# Interface mutations in a minibinder against a bacterial sulfurtransferase

The sulfurtransferase surface covered by the binder combined helices and loops, with aromatic and aliphatic side chains set among charged ones. The binder, an 80-residue minibinder, faced it mainly with helices 1 and 3.

Target sequence: MSYVINGVEKEADDYGYLLEPDYSEEAVQAIAAADNIQLTDDHMKVINFLREKFKEDGHTPNLRNLIKGLQDEGDMPHADSALLFELFPDGGAAKQGCRVAGLPQPKGKGGY

Starting binder sequence: HILTEEEKKEIEKAKLMKYVITTIELIRDIINGVIERGEKNGATTPEEKVKYFEKDDLENIEFKLDEIEKAIAEIEELSQ

Here is the predicted structure of the unmutated complex.
Amino acid sequence: MSYVINGVEKEADDYGYLLEPDYSEEAVQAIAAADNIQLTDDHMKVINFLREKFKEDGHTPNLRNLIKGLQDEGDMPHADSALLFELFPDGGAAKQGCRVAGLPQPKGKGGY
Amino acid sequence: HILTEEEKKEIEKAKLMKYVITTIELIRDIINGVIERGEKNGATTPEEKVKYFEKDDLENIEFKLDEIEKAIAEIEELSQ
């Protein structure tokens, strides 16, 4: 499947994850719209944190480490599992958050 | 449209149920990940595969089970 991002067709897998990361704001807008997410500041804090971790490590954290990272570095001191699921209810923040961030499907222990 | 209190409770229970179901699926994915790591390294029996559990896997499963229990208790409270 694919998305049209900034006038360019971007290839995605069957679960809606981009095959190559796209760090543009347009990627977030397109994928959030496809997922019926109305983006808030809290959504963007999660998205930006995931993007930075992928740039640093080549992968994204599991949910526990995502919560801790958001509390410590991501300006969400009261982040918890239930709040993050409310923001990203289609698979949880560690999965849907990566999809909306324009990142590839989490591999290994990412996304849990 | 203005939601009644009963409609609000039903919506909240549906959200909590989706959270429970998704969290159970994620536990299964953790366990399948352990099995796959074992198989990729030549493990063929459960005894060989169990060696591929890591401390983090167990901590994540425990955390998710705690979340499920809390969510179920909340669903039960809303159903009274």

All complexes were modelled, and all binding outcomes were predicted from them rather than measured. Each mutant was built from and compared with the current lead, initially the starting design. Mutation labels always refer to the binder.

## Helix 3 and the target's C-terminal loop

F63L replaced the helix 3 phenylalanine that lay against target Arg64, Ile67 and Ser81. Its predicted effect was to reduce binding. The mutant could not be placed reliably on the target; leucine, though still hydrophobic, may have lacked the reach and flat face of the ring.

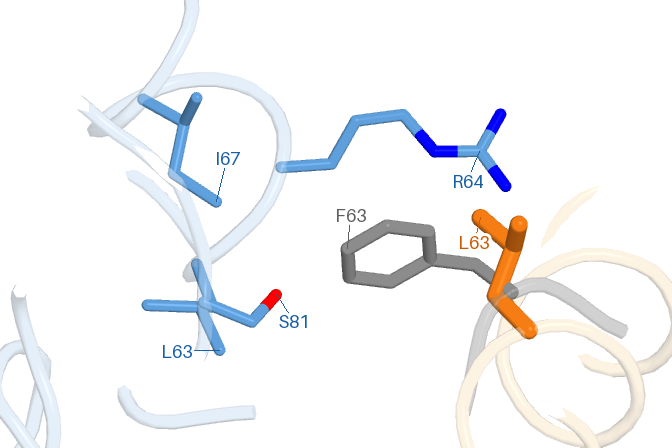
F63L, with the old side chain in gray, the new one in orange, and target Leu63, Arg64, Ile67 and Ser81 in blue. Each close-up shows one of several predicted models, with close polar atoms joined by dashes; the discussion ignores those that don't recur across predictions.

D57E lengthened a helix 3 aspartate that formed a salt bridge with target Lys109. According to the prediction, the mutant bound about as well as the current lead, and it was not retained. Binder Glu57 only packed against Lys109, while binder Asp56 moved its salt bridge there from target Arg64. Binder Asn60 shifted its hydrogen bond from Arg64 to the backbone of target Tyr112, and binder Arg37 no longer held its positive charge near Lys109. These exchanges may have roughly cancelled.

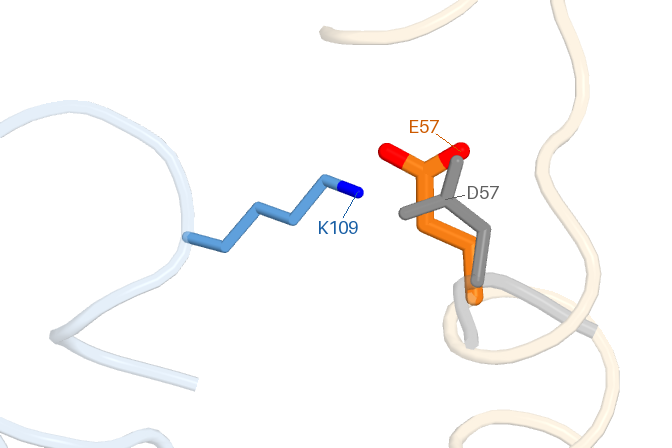
D57E beside target Lys109.

D29L removed the charge from a helix 1 residue that rested on target Tyr112. Benchmarked against the current lead, the mutant ranked far lower for predicted binding. No dependable pose emerged, but the result suggested that the carboxylate offered more than packing, perhaps an attraction to nearby target Lys95.

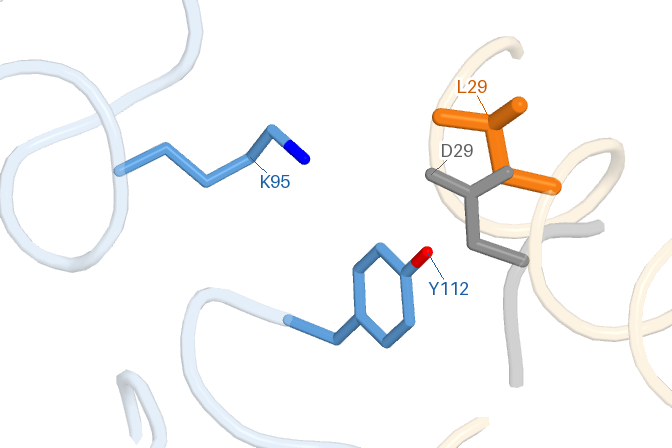
D29L with target Lys95 and Tyr112.

## The surfaces around target Arg64 and Phe85

F63A reduced binder Phe63 to a methyl side chain, deleting the ring that covered target Arg64, Ile67 and Ser81. The mutation sharply weakened predicted binding. Its contacts were uncertain, but a greater penalty for alanine than for leucine was consistent with a progressive loss of buried nonpolar surface.

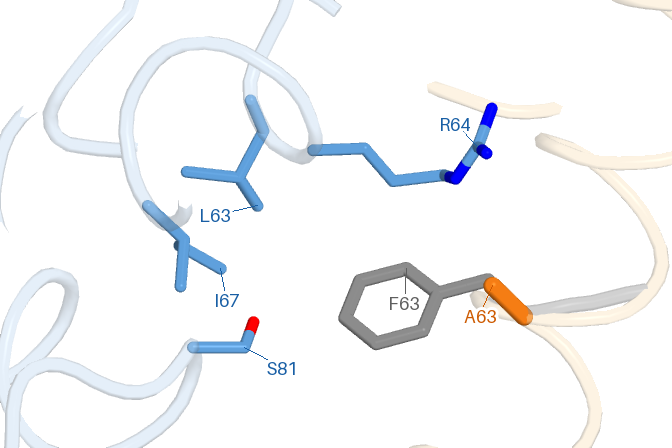
F63A laid onto the earlier design's pose, with target Leu63, Arg64, Ile67 and Ser81.

E59W put a large indole in place of the helix 3 glutamate that formed a salt bridge with target Arg64. The mutant was predicted to bind far worse than the current lead. Modelling gave no trustworthy arrangement. Tryptophan can stack on arginine, but here it apparently could not replace the charge pair, and its bulk may have added a penalty.

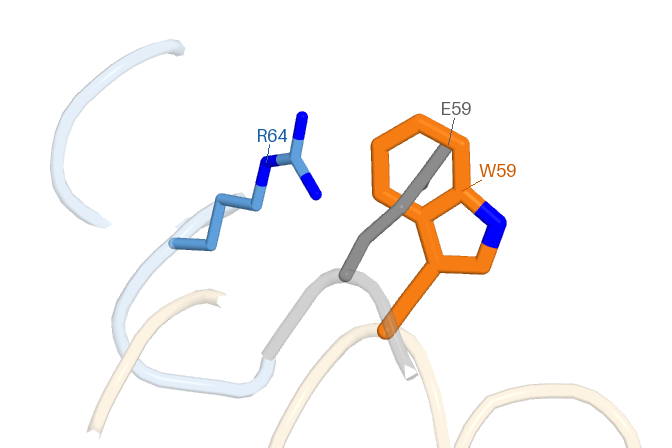
E59W beside target Arg64.

Y19S shortened the helix 1 tyrosine that packed against target Ser81 and Phe85 and hydrogen-bonded to the former. Against the current lead, it ranked lower for computed binding. Although the pose was unresolved, serine's hydroxyl probably sat too close to the binder backbone to make up for the missing ring.

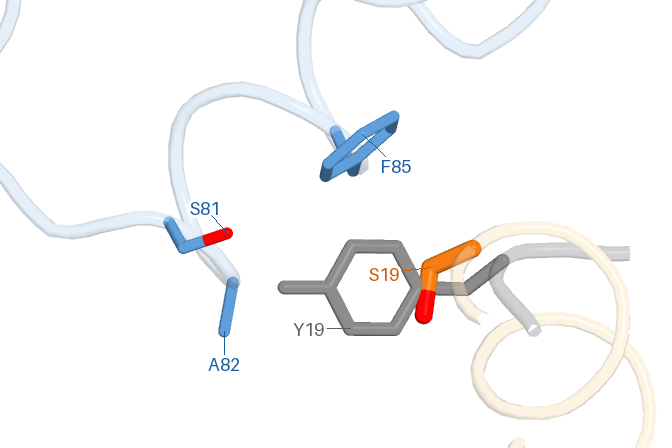
Y19S with target Ser81, Ala82 and Phe85.

E59K reversed the charge of binder Glu59, the partner of target Arg64. The result was a large drop in predicted binding. The complex could not be modelled with confidence, but the simplest inference was that an attraction had become a repulsion.

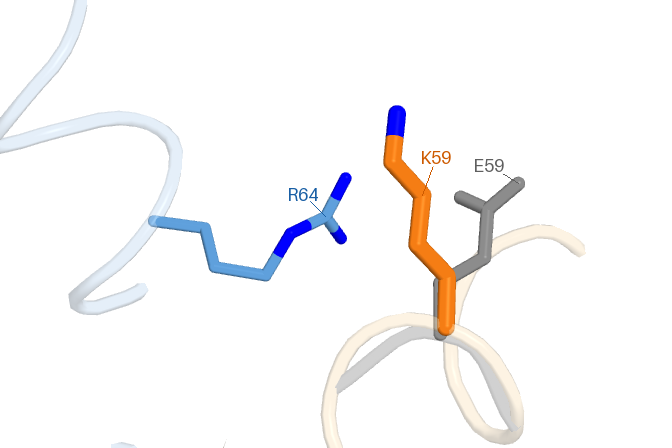
E59K laid onto the earlier design's pose, beside target Arg64.

T22V exchanged a hydroxyl for a methyl group where helix 1 met target Phe85 and Gly91. According to the prediction, the mutant bound worse than the current lead. No reliable contacts were available to explain this. Because valine and threonine are similar in shape, the hydroxyl may have mattered beside the polar backbone of the target loop.

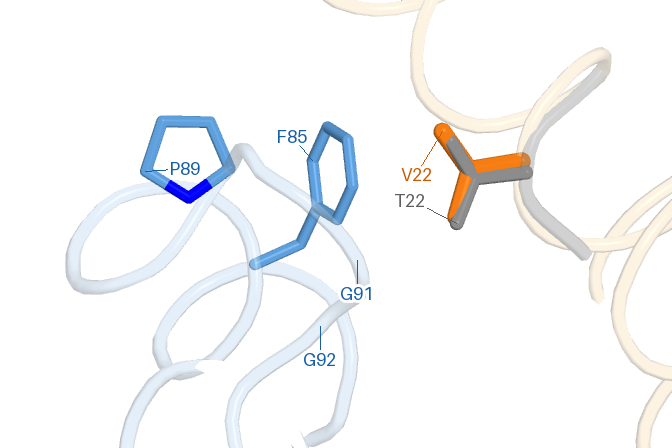
T22V with target Phe85, Pro89, Gly91 and Gly92.

N60W enlarged the helix 3 residue that hydrogen-bonded to target Arg64. Compared with the current lead, the mutant ranked far lower for predicted binding. Its position on the target remained uncertain; the indole may have been too large for the space between the chains.

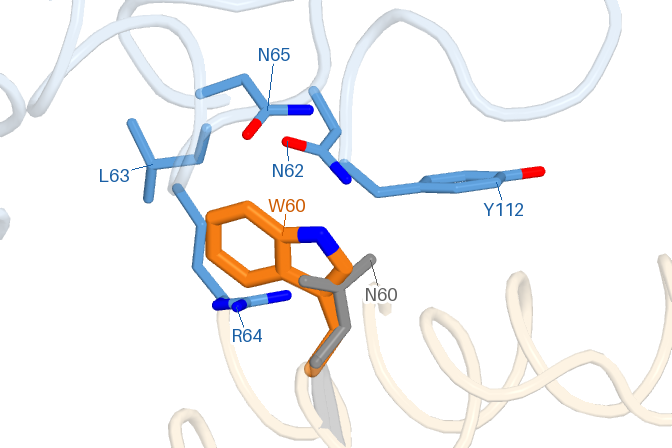
N60W laid onto the earlier design's pose, with target Asn62, Leu63, Arg64, Asn65 and Tyr112.

E59M substituted a flexible, neutral side chain for the glutamate paired with target Arg64. It reduced predicted binding, though less severely than tryptophan or lysine had. Again there was no secure pose. Since methionine is close to glutamate in size, the three substitutions together pointed to the negative charge as the important feature.

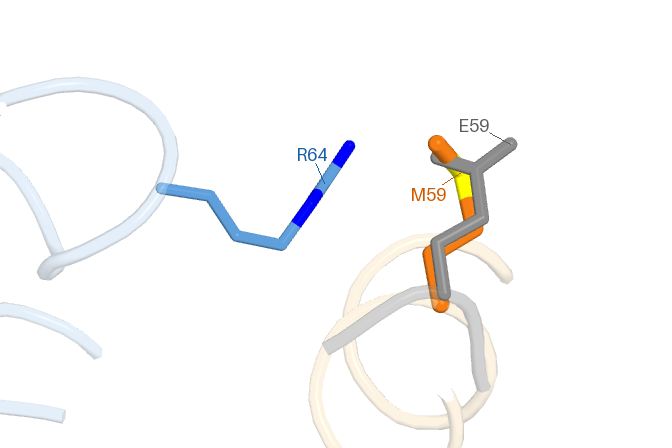
E59M beside target Arg64.

Y19V placed a short hydrophobic residue where binder Tyr19 had reached target Ser81 and Phe85. The mutant was predicted to bind more weakly than the current lead. Its contacts could not be assigned, but, taken with Y19S, it suggested that short side chains fell short of the target whether polar or not.

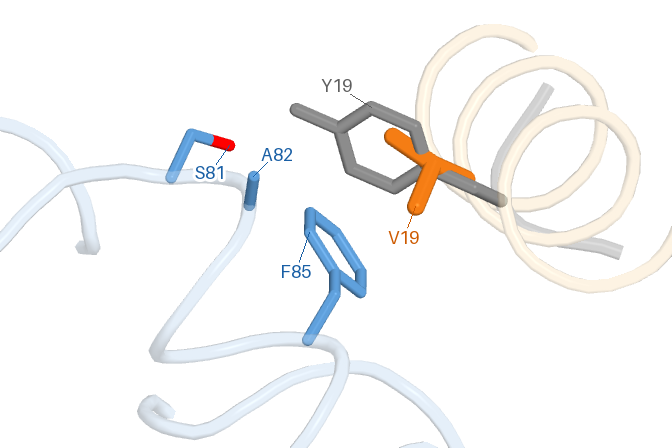
Y19V with target Ser81, Ala82 and Phe85.

## The region around target Leu63 and Gly91

K64N shortened and neutralized the helix 3 lysine that lay on target Tyr112 and hydrogen-bonded to its backbone. Benchmarked against the current lead, the mutant ranked higher for predicted binding and replaced it. Binder Asn64 only grazed target Leu63. Binder Asn60 gained packing against target Asn62, while binder Tyr19 and Glu67 lost their contacts with target Ser81. These changes did not clearly explain the gain, although the smaller residue may have let the helices settle differently.

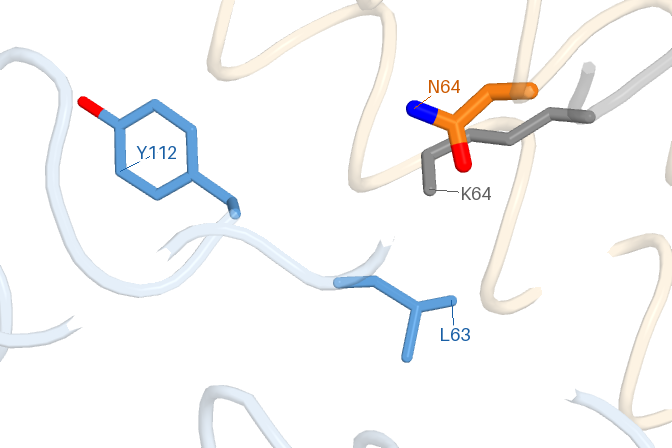
K64N with target Leu63 and Tyr112.

L26Y, made on the K64N background, introduced a phenol where a helix 1 leucine had touched target Lys95 and Tyr112. The mutation strengthened predicted binding and was carried forward. Binder Tyr26 packed against target Leu63 and Lys95 and hydrogen-bonded to the backbone of target Gly91. Tyrosine probably suited this mixed surface by providing both a broad ring and a polar tip.

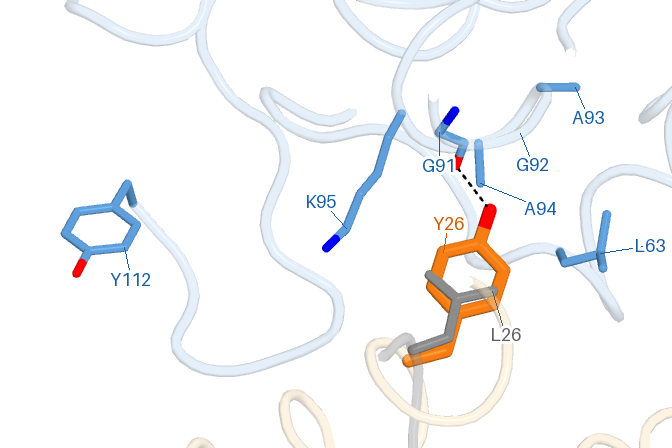
L26Y with target Leu63, Gly91, Gly92, Ala93, Ala94, Lys95 and Tyr112.

T22Y introduced the same ring one helical turn away, where binder Thr22 met target Phe85 and Gly91. According to the prediction, this mutant bound worse than the current lead. Binder Tyr22 kept both contacts and added target Asp90, but binder Tyr26 lost its packing against target Leu63. The new ring may have crowded its neighbour. Together with T22V, this suggested a site suited to a residue both small and polar.

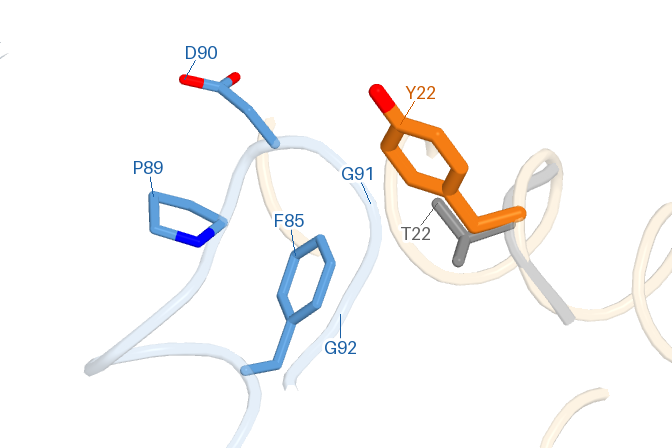
T22Y with target Phe85, Pro89, Asp90, Gly91 and Gly92.

N60A trimmed binder Asn60, which in the current lead rested against target Asn62. The mutant ranked higher for computed binding and became the current lead. Binder Ala60 made only marginal contact with Asn62, but binder Asp56 gained a hydrogen bond to it while losing its salt bridge with target Arg64. Binder Tyr26 also reached target Ala94, and binder Arg37 hydrogen-bonded to the backbone of target Gly108. A small, helix-favoring residue may have allowed a closer fit, in keeping with the penalty for tryptophan.

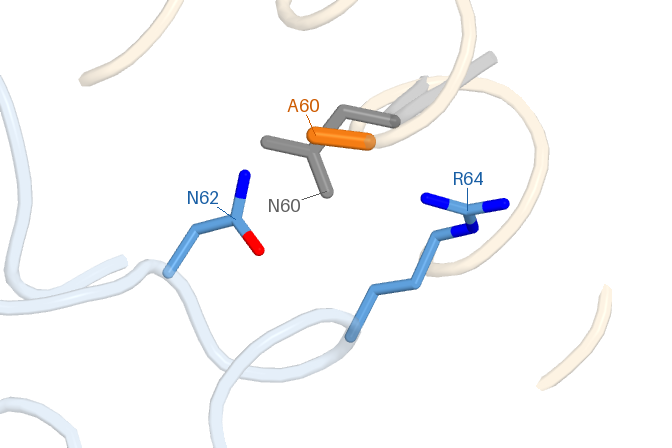
N60A with target Asn62 and Arg64.

Y19R put a long, charged side chain in place of binder Tyr19, which by then touched only target Phe85. The mutation left predicted binding essentially as it was and was not retained. Binder Arg19 lay against target Ala82 and Phe85, and packing on Phe85 was gained by binder Tyr26 but lost by binder Lys18. Arginine's aliphatic stem probably supplied the reach that serine and valine lacked, although those were tested on the starting background.

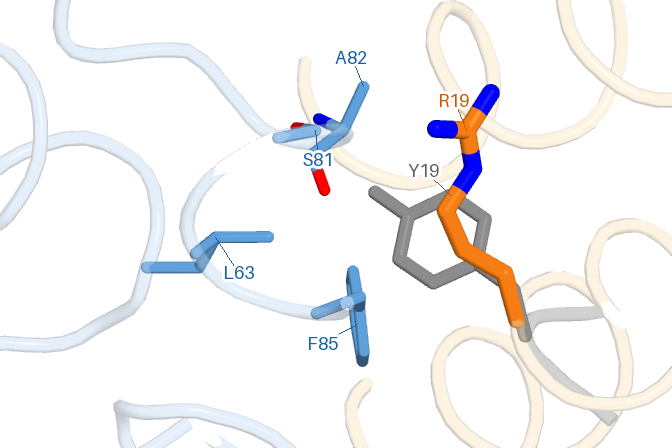
Y19R with target Leu63, Ser81, Ala82 and Phe85.

## The interface as a whole

The best design combined K64N, L26Y and N60A. It ranked far above the starting design for predicted binding, and its interface was modelled with confidence.

Final binder sequence: HILTEEEKKEIEKAKLMKYVITTIEYIRDIINGVIERGEKNGATTPEEKVKYFEKDDLEAIEFNLDEIEKAIAEIEELSQ

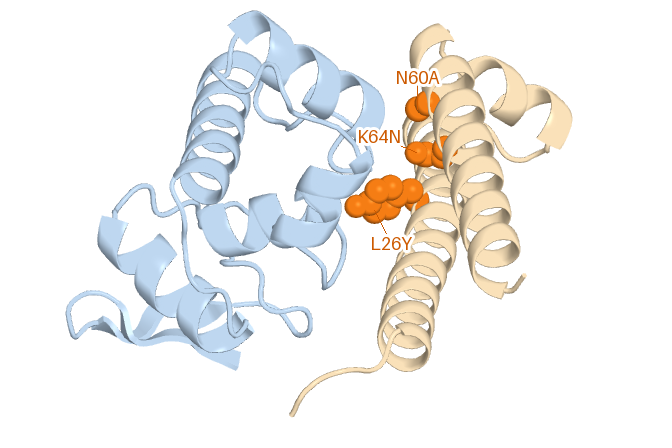
The final complex, with the target in pale blue, the binder in pale orange and the side chains that differ from the start as orange spheres.

On helix 1, the predictions favored tyrosine at position 26, where it contacted target Leu63, Ala94, Lys95 and Tyr112 and hydrogen-bonded to the Gly91 backbone. Against target Phe85, they favored a small, polar threonine at binder position 22 and a long side chain, tyrosine or arginine, at 19. On helix 3, they preferred phenylalanine at 63 to cover target Leu63, Arg64 and Ile67, with alanine at binder position 60 and asparagine over lysine at 64.

The predictions also favored acidic residues opposite the target's positive charges. In the final model, binder Asp29, Glu59 and the untested Glu54 formed salt bridges with target Lys95, Arg64 and Lys109, respectively. The binder changes predicted to be worth avoiding were loss of the acid at 29 or 59, bulky rings at 22 or 60, loss of the hydroxyl at 22, and short side chains at 19 or 63.